The target is a pyridoxamine 5'-phosphate oxidase family protein from Actinomycetes: MALSREERETFLAEPHVAALSVSAGKNRGPLTVPIWYQYTPGGQPWFITGTGSRKHRLIEAAGHLSLMVERVEPTVRYVAVDGAVDRIEDGTDEQLVEMTRRYLPPEAVEPYLEMARREHGPSVAVYLKPQHWLSADLGGF

The starting design is a 63-residue minibinder: RRRRSRRSRRRRRRRRRRLLRQIVAAAIVFLADYIDNNDGVDDEEILDLAVDFLDEMLPYVLP

Predicted structure:
Amino acid sequence: MALSREERETFLAEPHVAALSVSAGKNRGPLTVPIWYQYTPGGQPWFITGTGSRKHRLIEAAGHLSLMVERVEPTVRYVAVDGAVDRIEDGTDEQLVEMTRRYLPPEAVEPYLEMARREHGPSVAVYLKPQHWLSADLGGF
Amino acid sequence: RRRRSRRSRRRRRRRRRRLLRQIVAAAIVFLADYIDNNDGVDDEEILDLAVDFLDEMLPYVLP
């Protein structure tokens, strides 16, 4: 069954790993990759990605993207949201820290940040207008 | 007391599995992002980075 507005927003606010999807041109399926994102109900989903990365370039070219999250316990559920890119800004270290704390246990945060800062260059923050939603809860098994 | 010990071990094993899943999921996201940022990454480089990631992270969550 489809989720209510409150249910889908509450689910998206949980730190699920999302599938990001963005058009990669008419002769190719969309780029679809795992990503961490932040979301507060009523607001805009956002995420950070490397400046000049393939994600960044395709998002700029398409001007639209989709996120999908899911779980299989306690019930099987998914939420997808798509829309136009609202804005792209320079990413900040504070956003990286916030994102890391959202997805990792406290004791893993500093080791992850050390690796991320070493291996990743400058980033952008991408903000999505949540314009179209799909959702279902298929119950427990 | 034996029942408490079994329940305690089961809860600890579930917690360790959950933490491991979190770290593996983080590794997947981290590696996917690295590949996206760096053209022509070969399998050896990806594997080395995956090993480095796990070596760095696992001792903190699964001591």

The site includes a largely nonpolar patch at target Val17, Pro34 and Trp36, a polar edge from Thr49 to Lys55, and a mostly helical stretch from Pro105 to His120. The binder's first helix reaches all three, and its second lies against the helical stretch. All structures and binding changes here are computed predictions, not measurements.

## Mutant 1: I28N+V29W+F30Q+D33L

In the binder's first helix, Ile28 grazes target Pro34, Val29 meets Val17 and Trp36, Phe30 nestles among Tyr112, Met115, Ala116, Glu119 and His120, and Asp33 bonds to Lys55 and His120. According to the prediction, these mutations make the binder far worse at holding the target. No reliable complex emerges, so the cause cannot be traced.

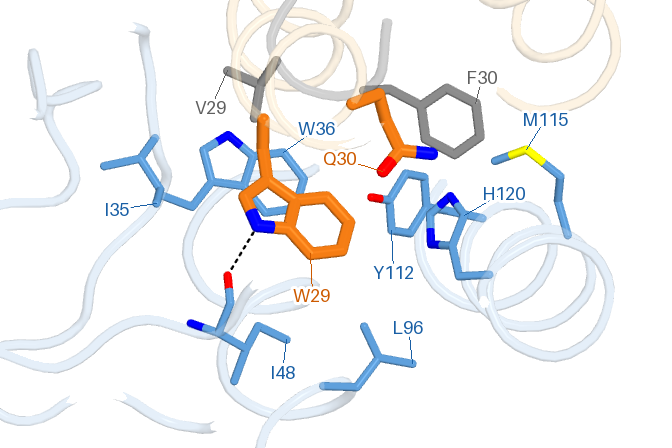
V29W and F30Q near target Trp36, Tyr112 and His120, with old side chains gray, new ones orange and target residues blue. Each close-up shows one of several predicted models, with close polar atoms joined by dashes; a bond that most other predictions lack is treated as absent in the text.

## Mutant 2: F30T+N37L+F53K+M57I

Binder Phe30, Phe53 and Met57 gather around target Tyr112, while Asn37 skims Gly50, Ser53 and His120. The mutant is predicted to be a far worse binder and cannot be placed with confidence. Trading two aromatic rings for a small polar group and a charge plausibly dismantles a hydrophobic cluster.

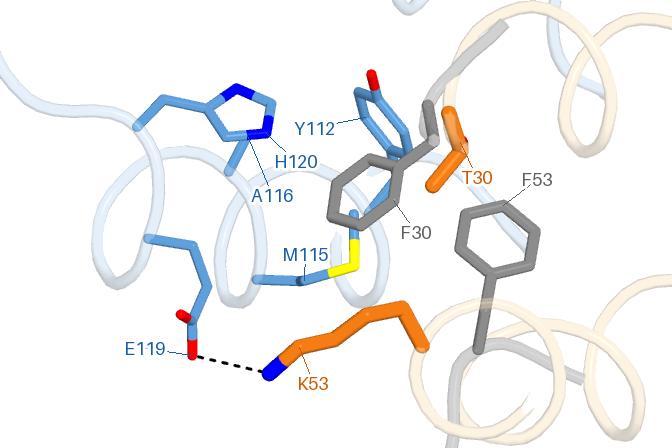
F30T and F53K beside target Tyr112, Met115 and His120.

## Mutant 3: Y34V

Binder Tyr34 only brushes target Glu119 and His120. The variant's predicted affinity sinks below the running best, still the starting design. Val34 makes no lasting contact, and binder Asp33 loses its hydrogen bond to His120, although binder Asp39 gains a salt bridge to Arg54. A ring of tyrosine's size may help position its neighbours.

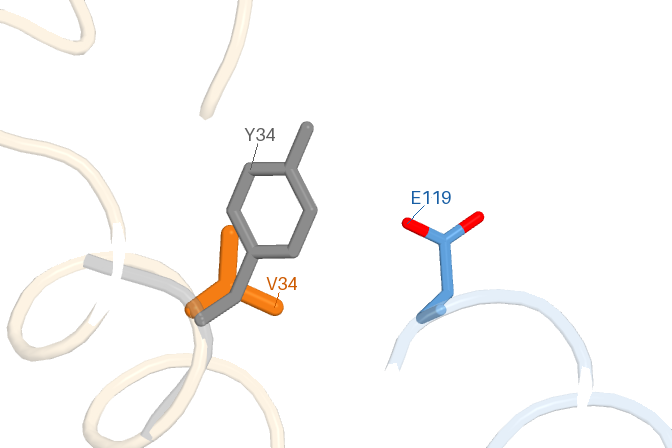
Y34V beside target Glu119.

## Mutant 4: A26I+M57W

Binder Ala26 rests against target Trp36, and Met57 against Ala108, Pro111 and Tyr112. The prediction has this pair holding the target far less well, with no dependable bound arrangement. Both mutations add bulk where the surfaces already meet, so crowding at either is a plausible cause.

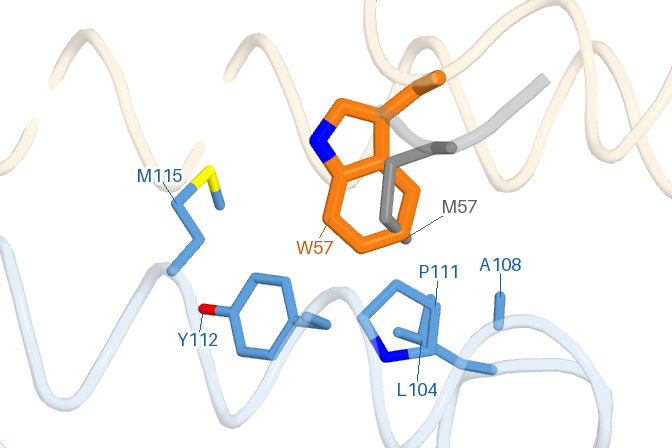
M57W among target Ala108, Pro111 and Tyr112.

## Mutant 5: D52E+Y60H

On the binder's second helix, Asp52 just reaches target Met115, and Tyr60 lies against Pro111. The result is a better predicted binder and becomes the running best. Glu52 leans on target Met115 and forms a salt bridge with Arg118, its extra reach perhaps outweighing the like charge of nearby Glu119. His60 meets target Glu107 and Pro111, and binder Val29 picks up Ile35. Either mutation could supply the gain.

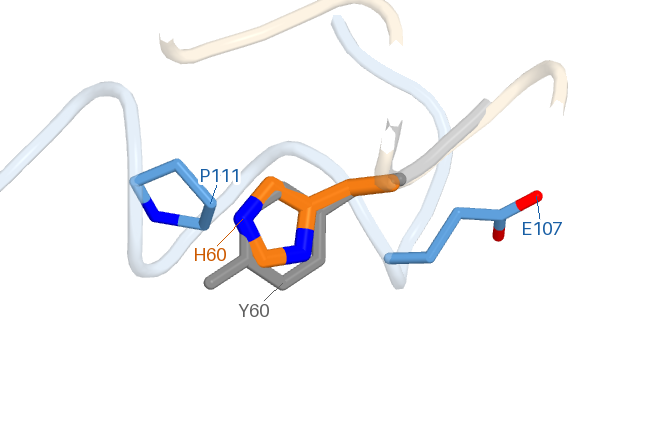
Y60H beside target Glu107 and Pro111.

## Mutant 6: D33T+I35L+L49F+M57S

Binder Asp33 bonds to target Lys55 and His120, Leu49 grazes Met115 and Glu119, and Met57 covers Ala108, Pro111 and Tyr112; binder Ile35 has no stable partner. Computed affinity falls far below the running best, and no trustworthy complex forms. Removing both a charge pair and a nonpolar side chain may be responsible.

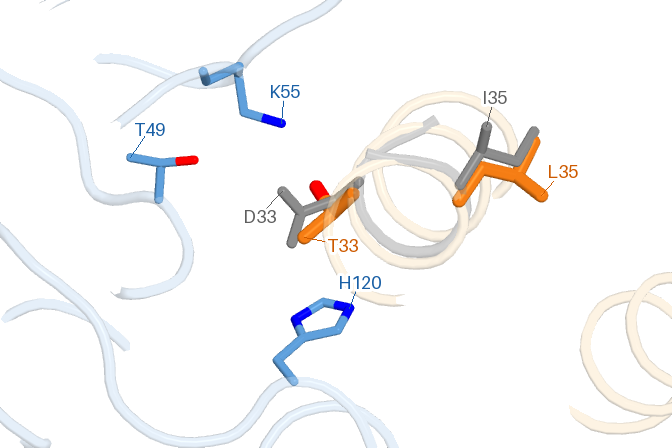
D33T and I35L with target Thr49, Lys55 and His120.

## Mutant 7: F30M+D36Y+E52R+F53Y

Binder Phe30 and Phe53 share target Tyr112 and Met115, Asp36 bonds along Ser53 to Lys55, and Glu52 pairs with Arg118. In the prediction, these mutations greatly weaken the binder's hold. Tyr53 keeps the old contacts, but Met30 merely brushes target Met115, Tyr36 lies against Leu31 and Arg54 without the polar bonds, and Arg52 disengages. Lost packing and lost charge pairing probably add up.

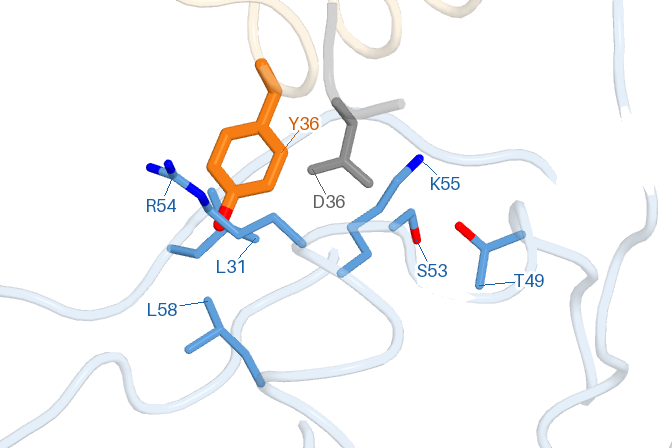
D36Y near target Leu31, Ser53, Arg54 and Lys55.

## Mutant 8: L19N+V24M+E45R+M57L

Binder Leu19 touches target Pro105, and Met57 touches Ala108, Pro111 and Tyr112; binder Val24 and Glu45 make no lasting contact. The change is predicted to be about neutral and is not kept. Asn19 stays on target Pro105, Leu57 retains Pro111 and Tyr112, and Arg45 pairs with Glu119. The new salt bridge may be worth little, or be offset elsewhere.

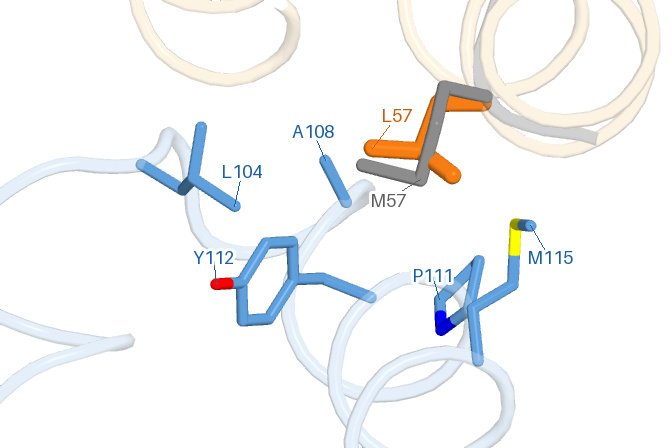
M57L with target Ala108, Pro111 and Tyr112.

## Mutant 9: R7A+Y34F+D55N+M57L

Binder Arg7 and Asp55 lack steady partners, Tyr34 skims target Glu119, and Met57 occupies its patch beside Tyr112. Predicted affinity stays roughly level with the running best, which is retained. Phe34 and Leu57 reproduce the old contacts, suggesting that the tyrosine hydroxyl and methionine sulfur are dispensable.

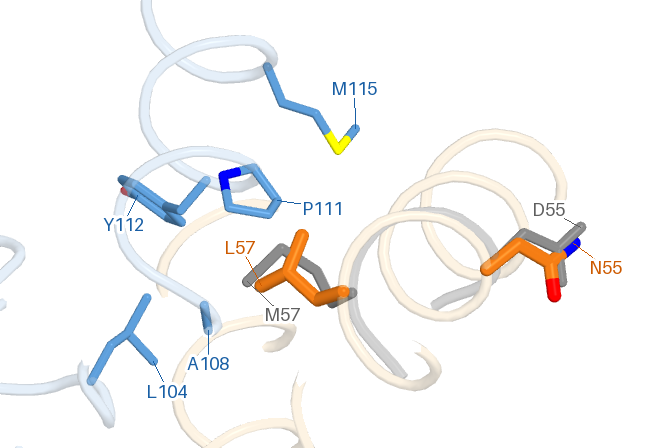
M57L and D55N with target Pro111, Tyr112 and Met115.

## Mutant 10: F53I

Binder Phe53 spans target Tyr112 and Met115. According to the prediction, F53I makes the binder worse at holding the target. Ile53 reaches only Met115, and contacts shift elsewhere, with binder Glu52 losing its packing against that methionine. The shorter, branched side chain probably cannot cover the surface that the flat ring does.

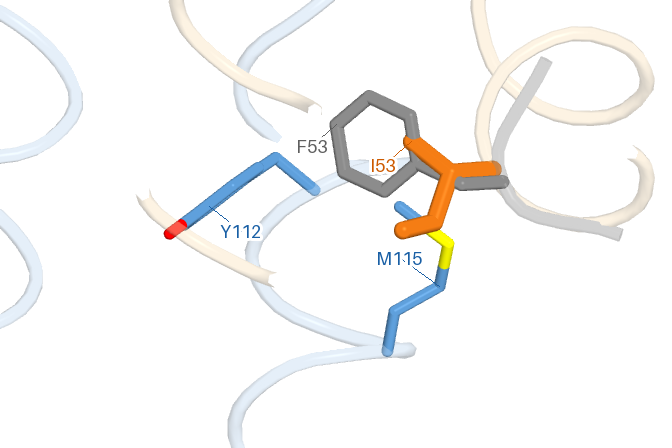
F53I beside target Tyr112 and Met115.

## Mutant 11: M57L

Binder Met57, which sits against target Ala108, Pro111 and Tyr112, now changes alone. Modelled binding is about the same, and the running best stands. Leu57 keeps those partners, and binder Ile23 settles onto target Pro105. Leucine's similar size and nonpolar character likely explain the even exchange.

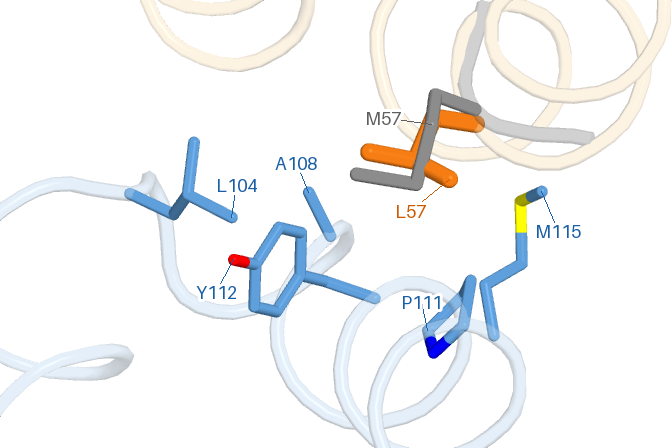
M57L among target Leu104, Ala108, Pro111 and Tyr112.

## Mutant 12: I23V+D33E+E56T+M57L

Binder Ile23 grazes target Leu104 and Ala108, Asp33 bonds to Lys55 and His120, Glu56 touches Met115 close to Glu114, and Met57 adjoins Tyr112. The variant's predicted affinity rises above the running best, and all four mutations carry forward.

Glu33 keeps the salt bridge to target Lys55, rests against His120, and hydrogen-bonds to Thr49 and the Gly50 backbone. Thr56 still touches target Met115 without setting a negative charge near Glu114. Leu57 holds target Pro111 and Tyr112, while Val23 loses touch. Since M57L alone is neutral, the longer reach at 33 and reduced repulsion at 56 are likelier explanations, though neither is isolated.

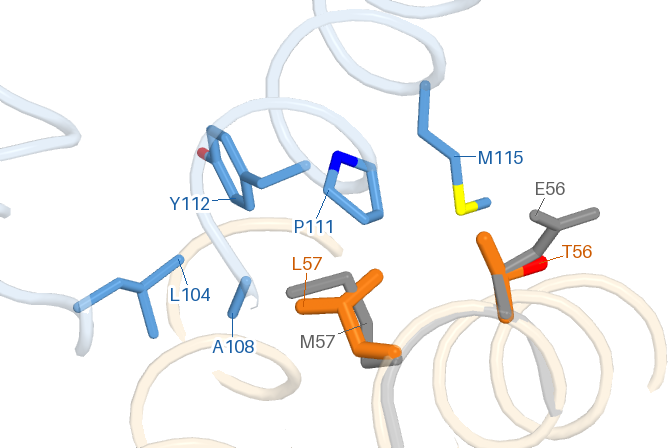
M57L and E56T near target Pro111, Tyr112 and Met115.

## Mutant 13: V29M

Binder Val29 sits against target Val17, Ile35 and Trp36. The prediction leaves the binder's hold about the same, so valine stays. Met29 exchanges target Val17 for Pro34, while binder Ile28 and Ala32 lose their packing on that proline. The longer side chain seems only to redistribute contact.

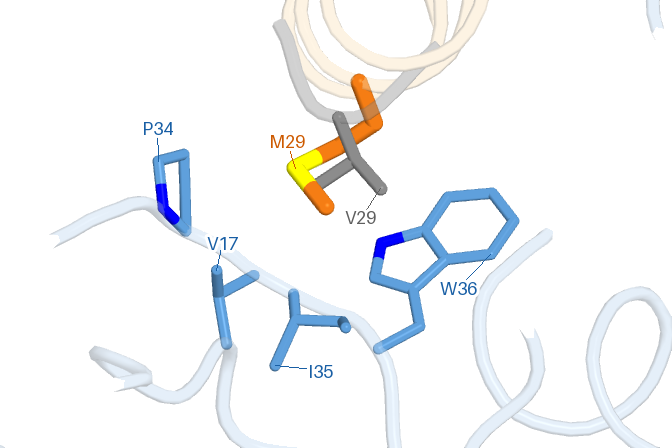
V29M among target Val17, Pro34, Ile35 and Trp36.

## Mutant 14: F30Y+E33Q+Y34R+N37F

Binder Phe30 sits between target Tyr112 and His120, Glu33 links Thr49, Gly50 and Lys55, Tyr34 lies on Glu119, and Asn37 bonds to the His120 backbone. This is predicted to be a worse binder. Arg34 gains a salt bridge to target Glu119, but Tyr30 keeps only Met115, and Gln33 and Phe37 make just glancing contacts. The new charge pair apparently cannot repay those losses.

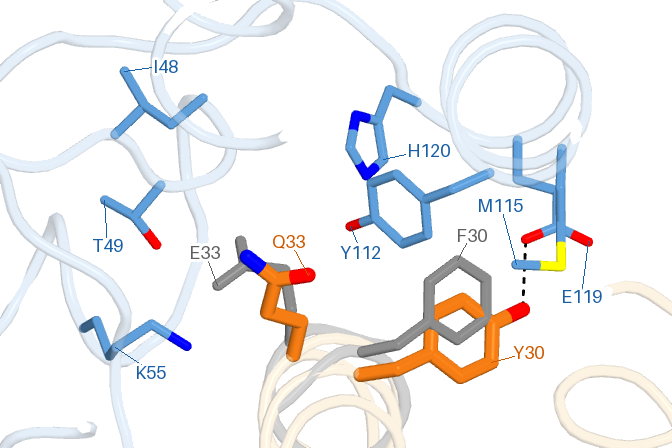
F30Y and E33Q with target Thr49, Lys55, Met115 and His120.

## Mutant 15: N37L

Binder Asn37 hydrogen-bonds to the backbone of target His120. With leucine, computed affinity climbs above the running best, and the mutation is kept. Leu37 fits against target Gly50, Ser53 and His120, although the old bond goes, as does the one from binder Asp36 to Ser53. Close packing seems worth more here than hydrogen bonds that must compete with water. Mutant 2 also contains N37L, where its companions probably mask any benefit.

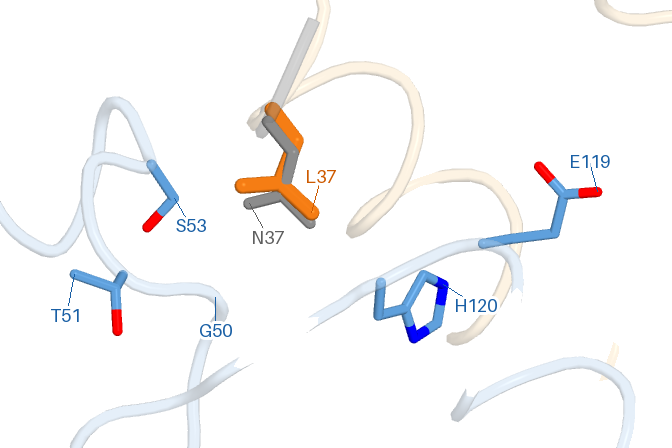
N37L beside target Gly50, Ser53 and His120.

## Mutant 16: F30M+L37A+F53R+L57R

Binder Phe30, Phe53 and Leu57 surround target Tyr112, and Leu37 covers Gly50, Ser53 and His120. According to the prediction, the mutant holds the target far less well, and its placement is unresolved. Putting arginines into a nonpolar cluster while trimming other side chains probably ruins the fit.

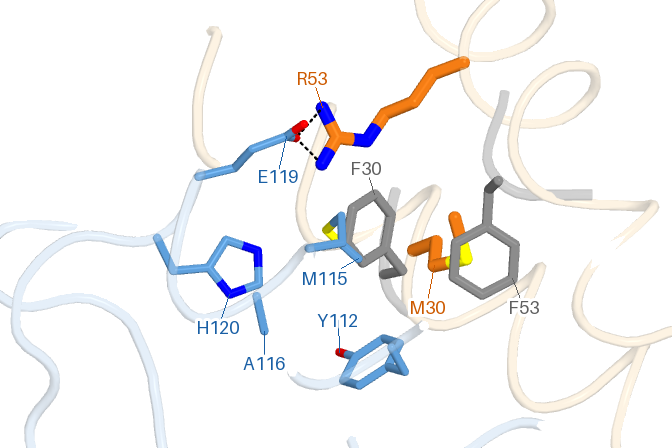
F30M and F53R near target Tyr112, Met115 and Glu119.

## Mutant 17: I28V

Binder Ile28 lightly touches target Pro34. The mutation is predicted to be about neutral and is not carried forward. Val28 makes the same faint contact, so the missing methyl group probably contributes little.

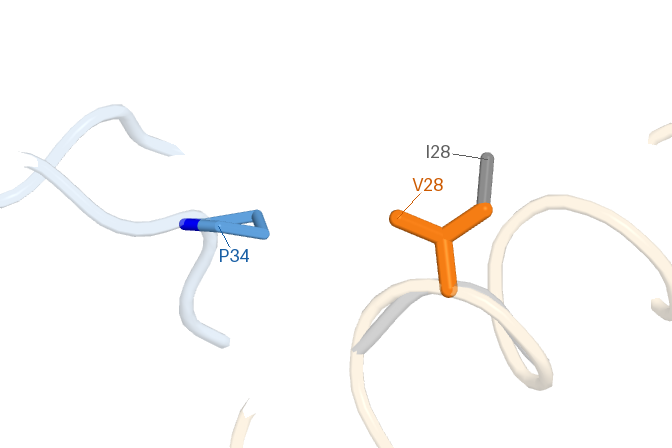
I28V beside target Pro34.

## Mutant 18: F30Y+A32L+Y34W+E52D

Binder Phe30 lies between target Tyr112 and His120, Ala32 meets Pro34, Tyr34 meets Glu119, and Glu52 engages Met115 and Arg118. Predicted affinity drops far below the running best. Tyr30 and Leu32 keep their partners, but Trp34 makes only faint contact, Asp52 loses the salt bridge, and binder Val29 parts from target Val17 and Ile35. The shorter acid and added bulk may both contribute, though the contacts do not fully explain so large a drop.

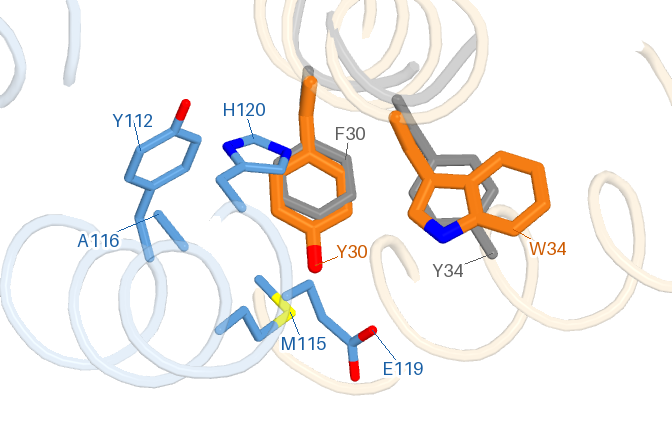
F30Y and Y34W with target Tyr112, Glu119 and His120.

## What the target wants

The best design overall is mutant 15, which carries I23V+D33E+N37L+D52E+E56T+M57L+Y60H and is predicted to bind far better than the start, with a confidently modelled interface: RRRRSRRSRRRRRRRRRRLLRQVVAAAIVFLAEYIDLNDGVDDEEILDLAVEFLDTLLPHVLP

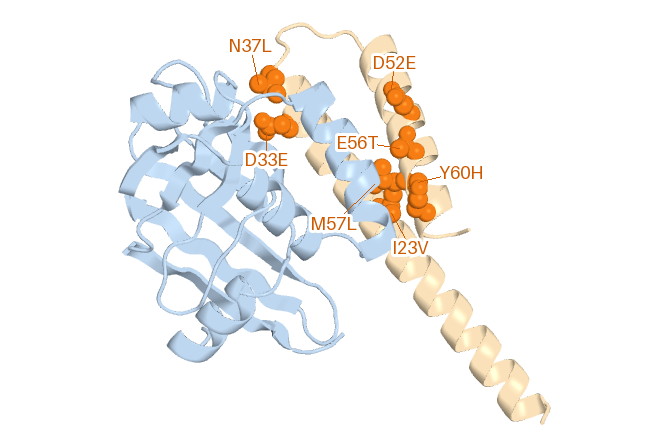
The final complex, with the target pale blue, the binder pale orange and side chains that differ from the start as orange spheres.

The predictions favor a hydrophobic core of binder Phe30, Phe53 and leucine or methionine at 57, set against target Pro111, Tyr112 and Met115. The evidence for Phe53 is direct. Every replacement of Phe30 fares worse, even tyrosine, but always alongside other mutations. On the target's Trp36 patch, the best design keeps a small Ala26, while binder position 29 accepts valine or methionine.

At the polar edge, the predictions favor binder Glu33 and Asp36 facing target Lys55 and Arg54, with leucine at 37 for packing and tyrosine or phenylalanine at 34. On the second helix, they favor Glu52 reaching target Arg118, uncharged Thr56 near the acidic Glu114, and His60 against Glu107 and Pro111, although these, like Glu33, arrive only in combinations.

The modelled results argue against putting charges or small polar residues into the core, enlarging binder positions 26 and 57 together, or removing the acids that face the target's basic residues. An extra salt bridge at the margin is not expected to make up for lost core packing.